Fitting a minibinder to a DUF1415 domain-containing protein

The site on this DUF1415 domain-containing protein, from an unclassified Bacteriovorax, mixes acidic side chains with greasy ones. A binder must cover the nonpolar patches without stranding the neighboring charges away from water.

Target sequence: MDKKLSPLELSKYWLEEVVIGLNLCPFARIPYQNGLVRLIENETTLESDQLSFFLDELEYLQQTPAASLSTTLIVFSNDTNDFEDFNDFVGLCEDMLIESDLEEHFQLVAFHPHFVFEDKDSLHRSNWVGRSPFPTIHILRNAEIEIALASYTDLIGISARNEGNLLSLSDQEFNKIFYYLK

The starting binder, with three helices and a short tail: MLLEEIKELFEFIVRLFKRRRNFNSRRSRKLYRKLSELYEFVEENDLSEGELIEILQEFRFILFRNARYIF

Co-folded model of the target and the binder:
Amino acid sequence: MDKKLSPLELSKYWLEEVVIGLNLCPFARIPYQNGLVRLIENETTLESDQLSFFLDELEYLQQTPAASLSTTLIVFSNDTNDFEDFNDFVGLCEDMLIESDLEEHFQLVAFHPHFVFEDKDSLHRSNWVGRSPFPTIHILRNAEIEIALASYTDLIGISARNEGNLLSLSDQEFNKIFYYLK
Amino acid sequence: MLLEEIKELFEFIVRLFKRRRNFNSRRSRKLYRKLSELYEFVEENDLSEGELIEILQEFRFILFRNARYIF
């Protein structure tokens, strides 16, 4: 029997071993360890269904105290859109935040299996900071980011340290950690 | 120095705006315009330490609202 992880199990692996394990998001460990991160799967493929799902999750996050729920990640497990098309969809979600007057409270970060920085070759390891198993929208609370960053002494250095962490991995370690990317 | 920190943050944020593909170009231009105006104000005036701290906090606030650039 082939032991294949479900989309949520694989996304949980990514959160634990990549995001937290490689310290790519220095603010993720504590909320995750405290059970305050909501990881939820959307199996739909139609943009209107995906947008409705996003709006429902945004409302739930808005109505739930931060002490009970810090942040939400929506995993689009059946979305086959390339990175550019997924980016456009995330832009629609950001427009909805603005139209709802919620951009003061929330912001979005996108992850995608083929994430690429504008200024990097697609094979450059810095891109792996954003390469999740599935297209994923992360809904963050601005107030929590402000608190987390207020205690952080080197904001400018975060992206450089992420790039350095990825570049320092041996090929064997890199391929093992990122086995979910082909 | 506070001036050097403000310059470093401005240059960092500008570099990050250039790196991201999933950014709404209208929103990106609006944020860049705001940052550029603040930076020009710092360069054109002989600001007190208190004024420089306020501007530094504004730059940090803009960065905090755009966490996708930090990571």

All structures and outcomes here are computed, and none has been tested experimentally. Each step mutates the working design, the best binder so far, and is compared with it.

What happens with R60F/I70Q? The binder's R60 grazes the target's L149, Y152 and L155, while I70, in the tail, rests on target I158. Predicted affinity falls, and no reliable pose emerges. Polar glutamine may suit that greasy contact poorly, though losing the arginine could also matter.

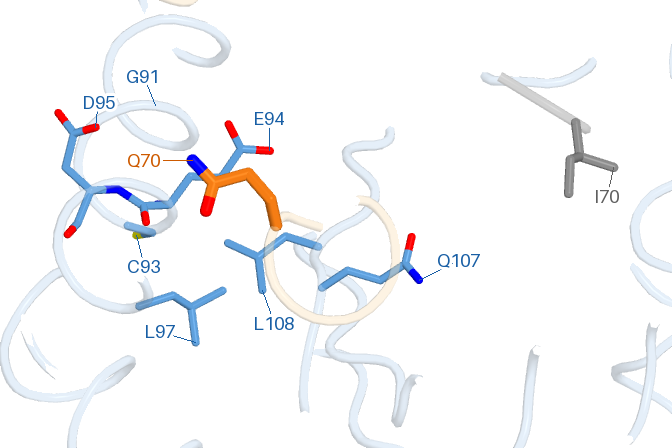
I70Q, overlaid on the earlier pose near target E94, D95 and Q107, with the old side chain gray, the new one orange and target residues blue. Here and below, any dashes link polar atoms that lie close in one sampled model; the text follows the consensus of the predictions, so the two can differ.

How does R20H/I70L/F71Y fare? R20 lies against the target's F115 and F117, I70 against I158, and F71 against C25, P26, F27 and I158. Predicted binding is stronger, and this becomes the working design. H20 keeps target F117, L70 moves to L149, and Y71 meets C25, V109 and V129. The tail may be better seated, but no single mutation can claim the gain.

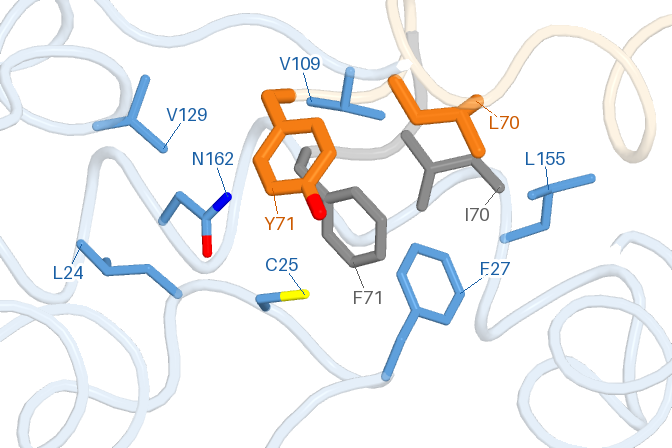
F71Y and I70L with target C25, F27, V109 and V129.

What does R19D/R26Y do? R19, in the first helix, leans on the target's F117 and makes a backbone hydrogen bond with E118; R26 has no lasting contact. Predicted affinity drops sharply, leaving no dependable pose. A likely cause is aspartate's negative charge near target E118 and D119, although tyrosine may contribute.

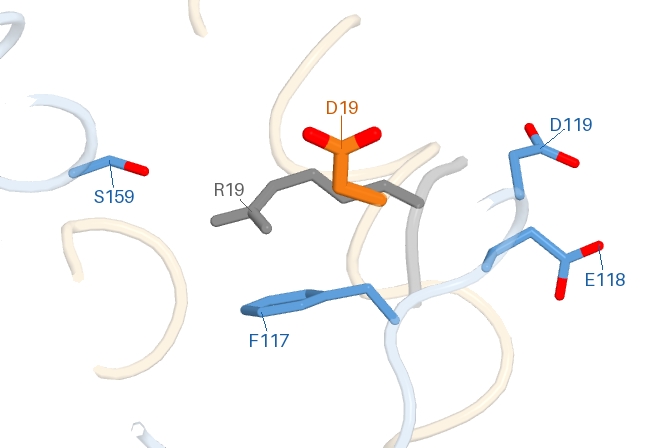
R19D beside target F117, E118 and D119.

And R27F/L63W? R27, in the second helix, forms a salt bridge with the target's E103, and L63, in the third, brushes L155. Predicted binding is weaker, with the binder's placement uncertain. Phenylalanine cannot pair with a carboxylate, and tryptophan may be too bulky.

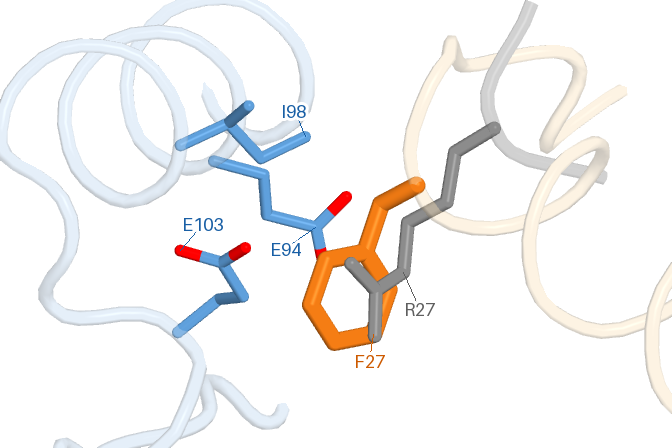
R27F with target E94, I98 and E103.

What comes of R19K/L70F? R19 holds the target's F117 and the backbone of E118, while L70 touches L149. Predicted affinity decreases. Yet K19 keeps those contacts and hydrogen-bonds to target S159, F70 reaches F27, L149 and I158, and the binder's N66 and Y71 gain backbone hydrogen bonds. The contacts do not explain the loss.

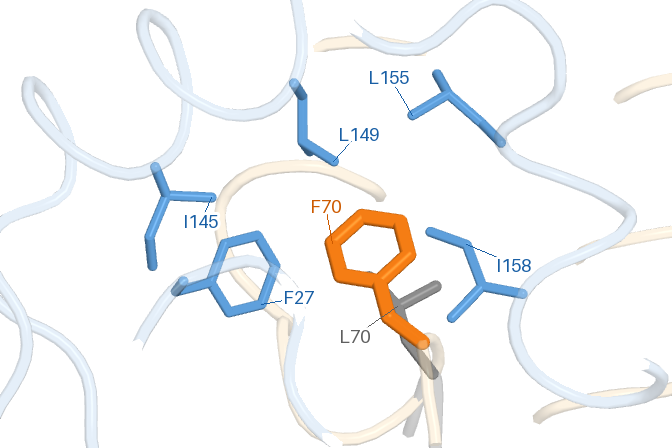
L70F among target F27, L149 and I158.

Where does F64Y/L70G lead? F64, in the third helix, sits against the target's E146, L149 and L155, its backbone bonded to Q107; L70 also touches L149. The pair is predicted to diminish binding greatly, and no trustworthy pose remains. Glycine removes a nonpolar side chain and may loosen the tail, though this step cannot separate that from tyrosine's effect.

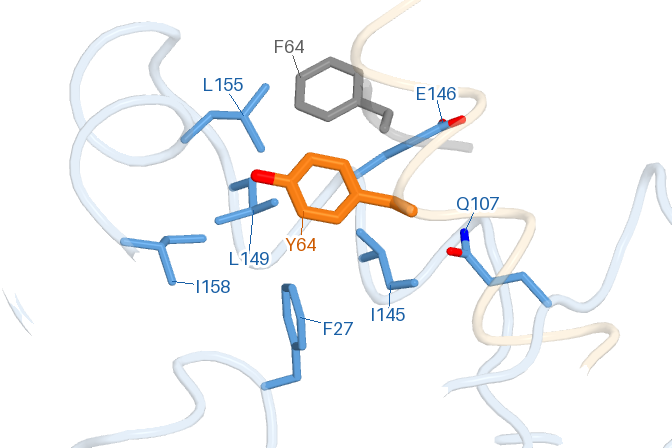
F64Y, overlaid on the earlier pose near target Q107, E146, L149 and L155.

What about F64R/Y69L? F64 still covers the target's E146, L149 and L155, whereas Y69 has no persistent partner. Predicted affinity rises, and both mutations are kept. R64 retains target Q107, E146 and L149 but gives up L155. L69 stays free, and L70 gains a backbone hydrogen bond with target S159. Arginine's long stem may substitute for the ring, or L69 may help the tail settle.

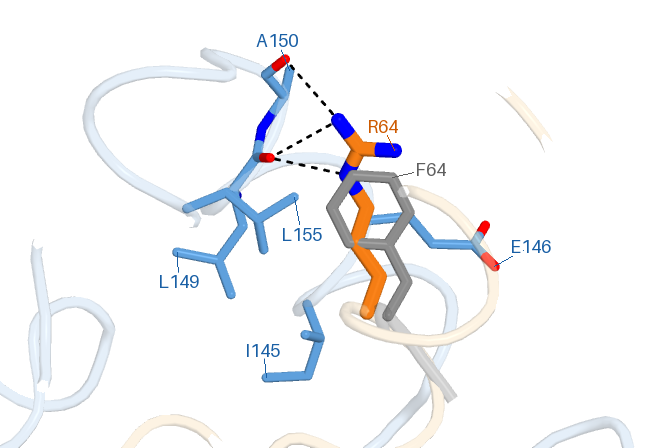
R64, from F64R, with target E146, L149 and L155.

How does the binder respond to F12V/N24F? F12, in the first helix, rests on the target's I156, and N24, in the following loop, skims G91, E94 and D95. Predicted binding is much weaker. V12 still touches target I156, but F24 finds no stable partner. Contacts form elsewhere, while R65 loses its salt bridge to target E104. A greasy ring may be ill suited to this acidic edge.

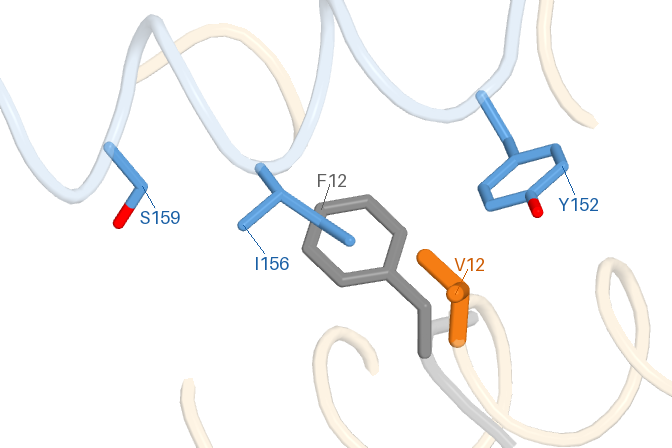
F12V near target Y152, I156 and S159.

What follows from F12G/R64Y? F12 contacts the target's I156, and R64 lies along E146 and L149. Predicted affinity increases, giving a new working design. Y64 recovers target L155 and keeps the backbone bond to Q107. G12 scarcely reaches I156, but the binder's L16 takes over there. R21 gains target F117 and R60 bonds to the backbone of Y152, although L70 leaves I158.

Removing the ring at 12 may let the helix settle differently, despite glycine's usual cost to helices. Since tyrosine can work at 64, the earlier F64Y/L70G loss more probably came from G70.

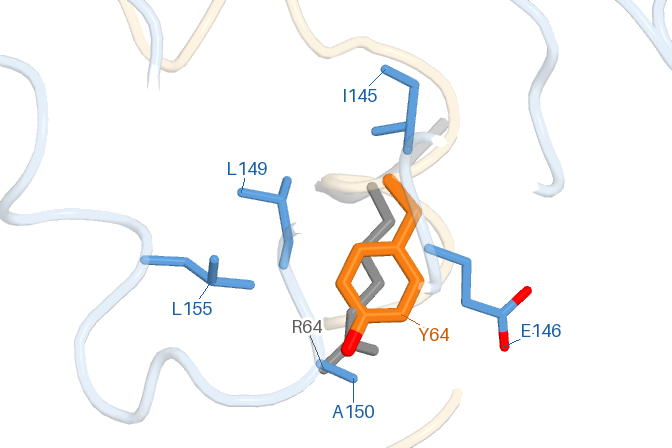
R64Y with target E146, L149 and L155.

What is the effect of H20F/R60Q? H20 touches the target's F117, while R60 lies on L155 and hydrogen-bonds to the backbone of Y152. Predicted affinity falls steeply. F20 covers target F115 and F117, but Q60 holds nothing steadily; R21 also loses F117, and L70 its bond to S159. Glutamine is probably too short to replace arginine, though F20 may share the blame.

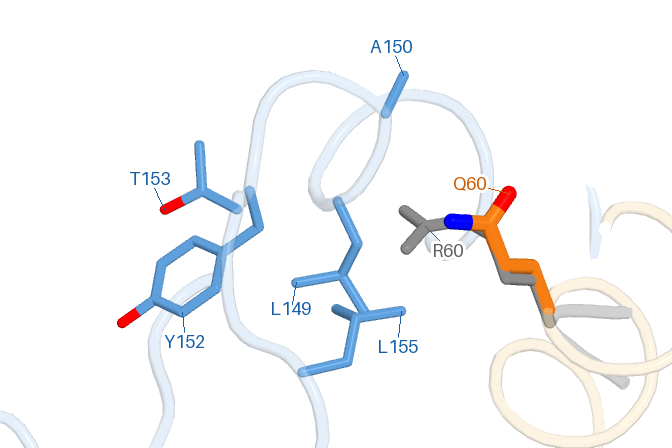
R60Q near target A150, Y152 and L155.

How does Y64F/Y71K turn out? Y64 spans the target's E146, L149 and L155. Y71 nestles among C25, F27, V109, F111 and V129, with a backbone hydrogen bond to N162. Predicted binding is far weaker, and no convincing pose is found. Earlier working designs carried F64, so the likelier cause is charged lysine in a nonpolar pocket.

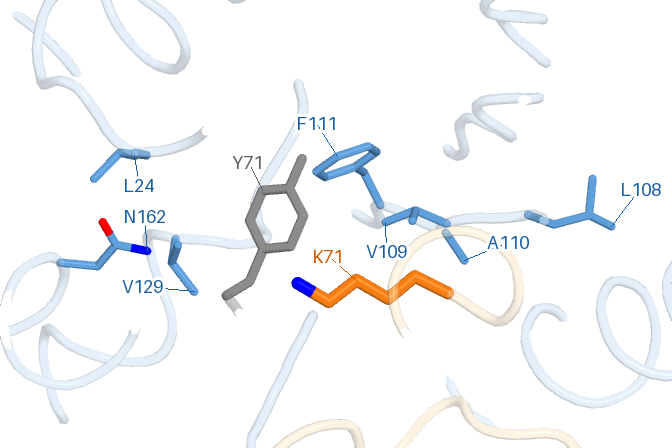
Y71K, overlaid on the earlier pose near target V109, F111, V129 and N162.

What does R27L/R65L bring? R27 now lies against the target's E94, while R65 touches N142 and forms a salt bridge with E104. Predicted affinity is essentially unchanged, so the working design stays. L27 grazes target E94 and I98, L65 keeps only N142, and R21 loses F117. These two charges seem dispensable, perhaps because exposed salt bridges gain little over hydration.

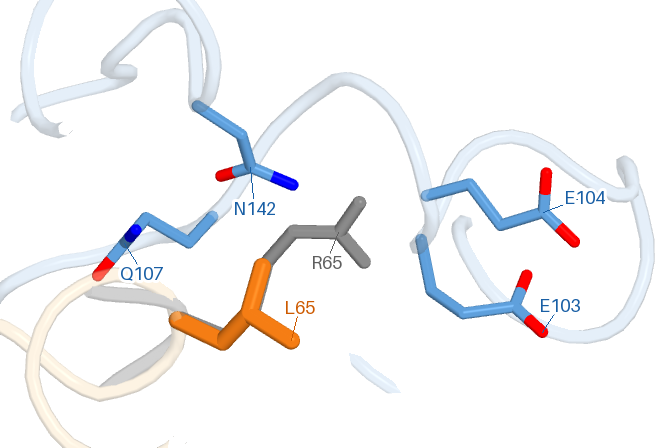
R65L with target E104 and N142.

And what of R27Q/N66D? R27 rests on the target's E94, and N66, at the start of the tail, just reaches Q107. Predicted affinity decreases greatly, with no well-defined pose. Because the preceding step tolerated losing R27, suspicion falls on D66, which brings negative charge toward an acidic surface.

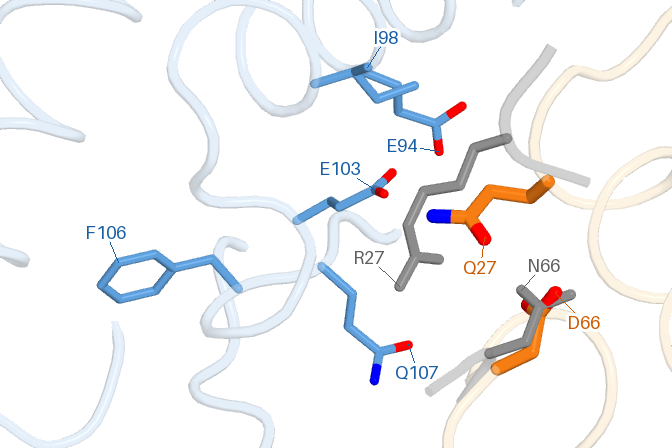
R27Q and N66D near target E94, E103 and Q107.

What changes with R26Q/L63S? R26 now forms a salt bridge with the target's E99, and L63 sits on L155. The combination is predicted to diminish binding severely, and the pose becomes unreliable. Glutamine gives up a charge pair and serine a nonpolar contact; either loss could be responsible.

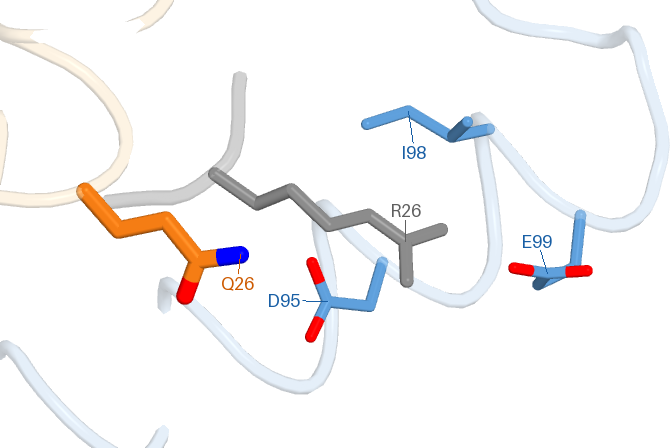
R26Q, overlaid on the earlier pose near target D95, I98 and E99.

What results from F41R/F61K? Neither F41, in the second helix, nor F61, in the third, has a steady target contact in the working design. Predicted binding is stronger, and both mutations are kept. The new side chains also stay clear of the target, but a binder loop rearranges. N22 hydrogen-bonds to target N87 and the backbone of V116, and F23 meets N87, while R21 loses V116, F117 and its salt bridge to E118. The effect looks indirect, perhaps through altered helix packing or added positive charge.

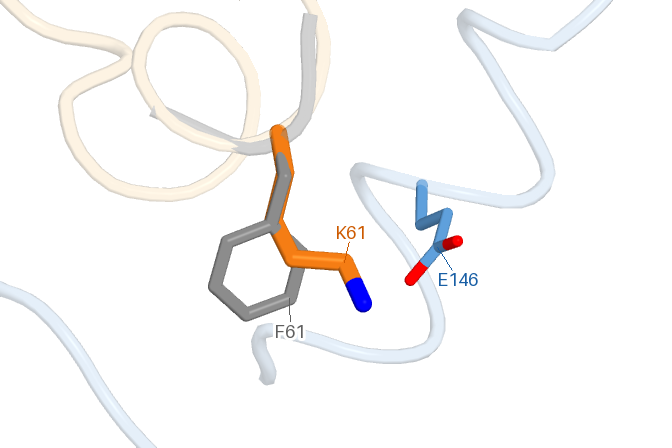
F61K with target E146.

This is the best design overall, with a confidently modelled interface and much stronger predicted binding than the start. It carries F12G/R20H/F41R/F61K/F64Y/Y69L/I70L/F71Y.

Final sequence: MLLEEIKELFEGIVRLFKRHRNFNSRRSRKLYRKLSELYERVEENDLSEGELIEILQEFRKILYRNARLLY

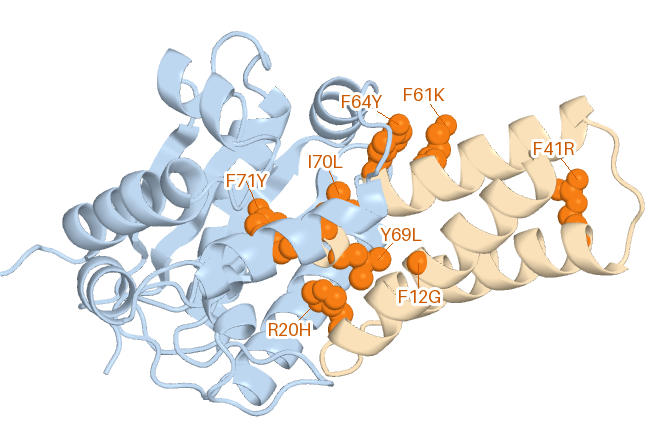
The final complex, with the target pale blue, the binder pale orange and side chains that differ from the start as orange spheres.

The predictions favor an aromatic residue at binder position 71, filling the pocket around target F27, V109 and F111, with leucine before it at 70. Position 64 suits a large side chain across target E146 and L149: tyrosine in the best design, though arginine also serves. The binder's L63 and R60 cover target L155, and R60 reaches backbone oxygens nearby. Backbone hydrogen bonds tie binder 64 and 67 to target Q107, 70 to S159, and 71 to N162.

Across the site, the favored arrangement puts binder L9 and L16 on target I156, R19 and H20 on F117, and F23 against V90 and G91. Binder R19, R26 and K30 pair with target D119, E99 and E103, whereas the charges at 27 and 65 appear optional. Positive residues at 41 and 61 may help from outside the interface.

The predictions argue against acids at binder 19 or 66, lysine at 71, glycine or glutamine at 70, phenylalanine at 24, and shortening R60. Each warning is an inference from mutations made in pairs.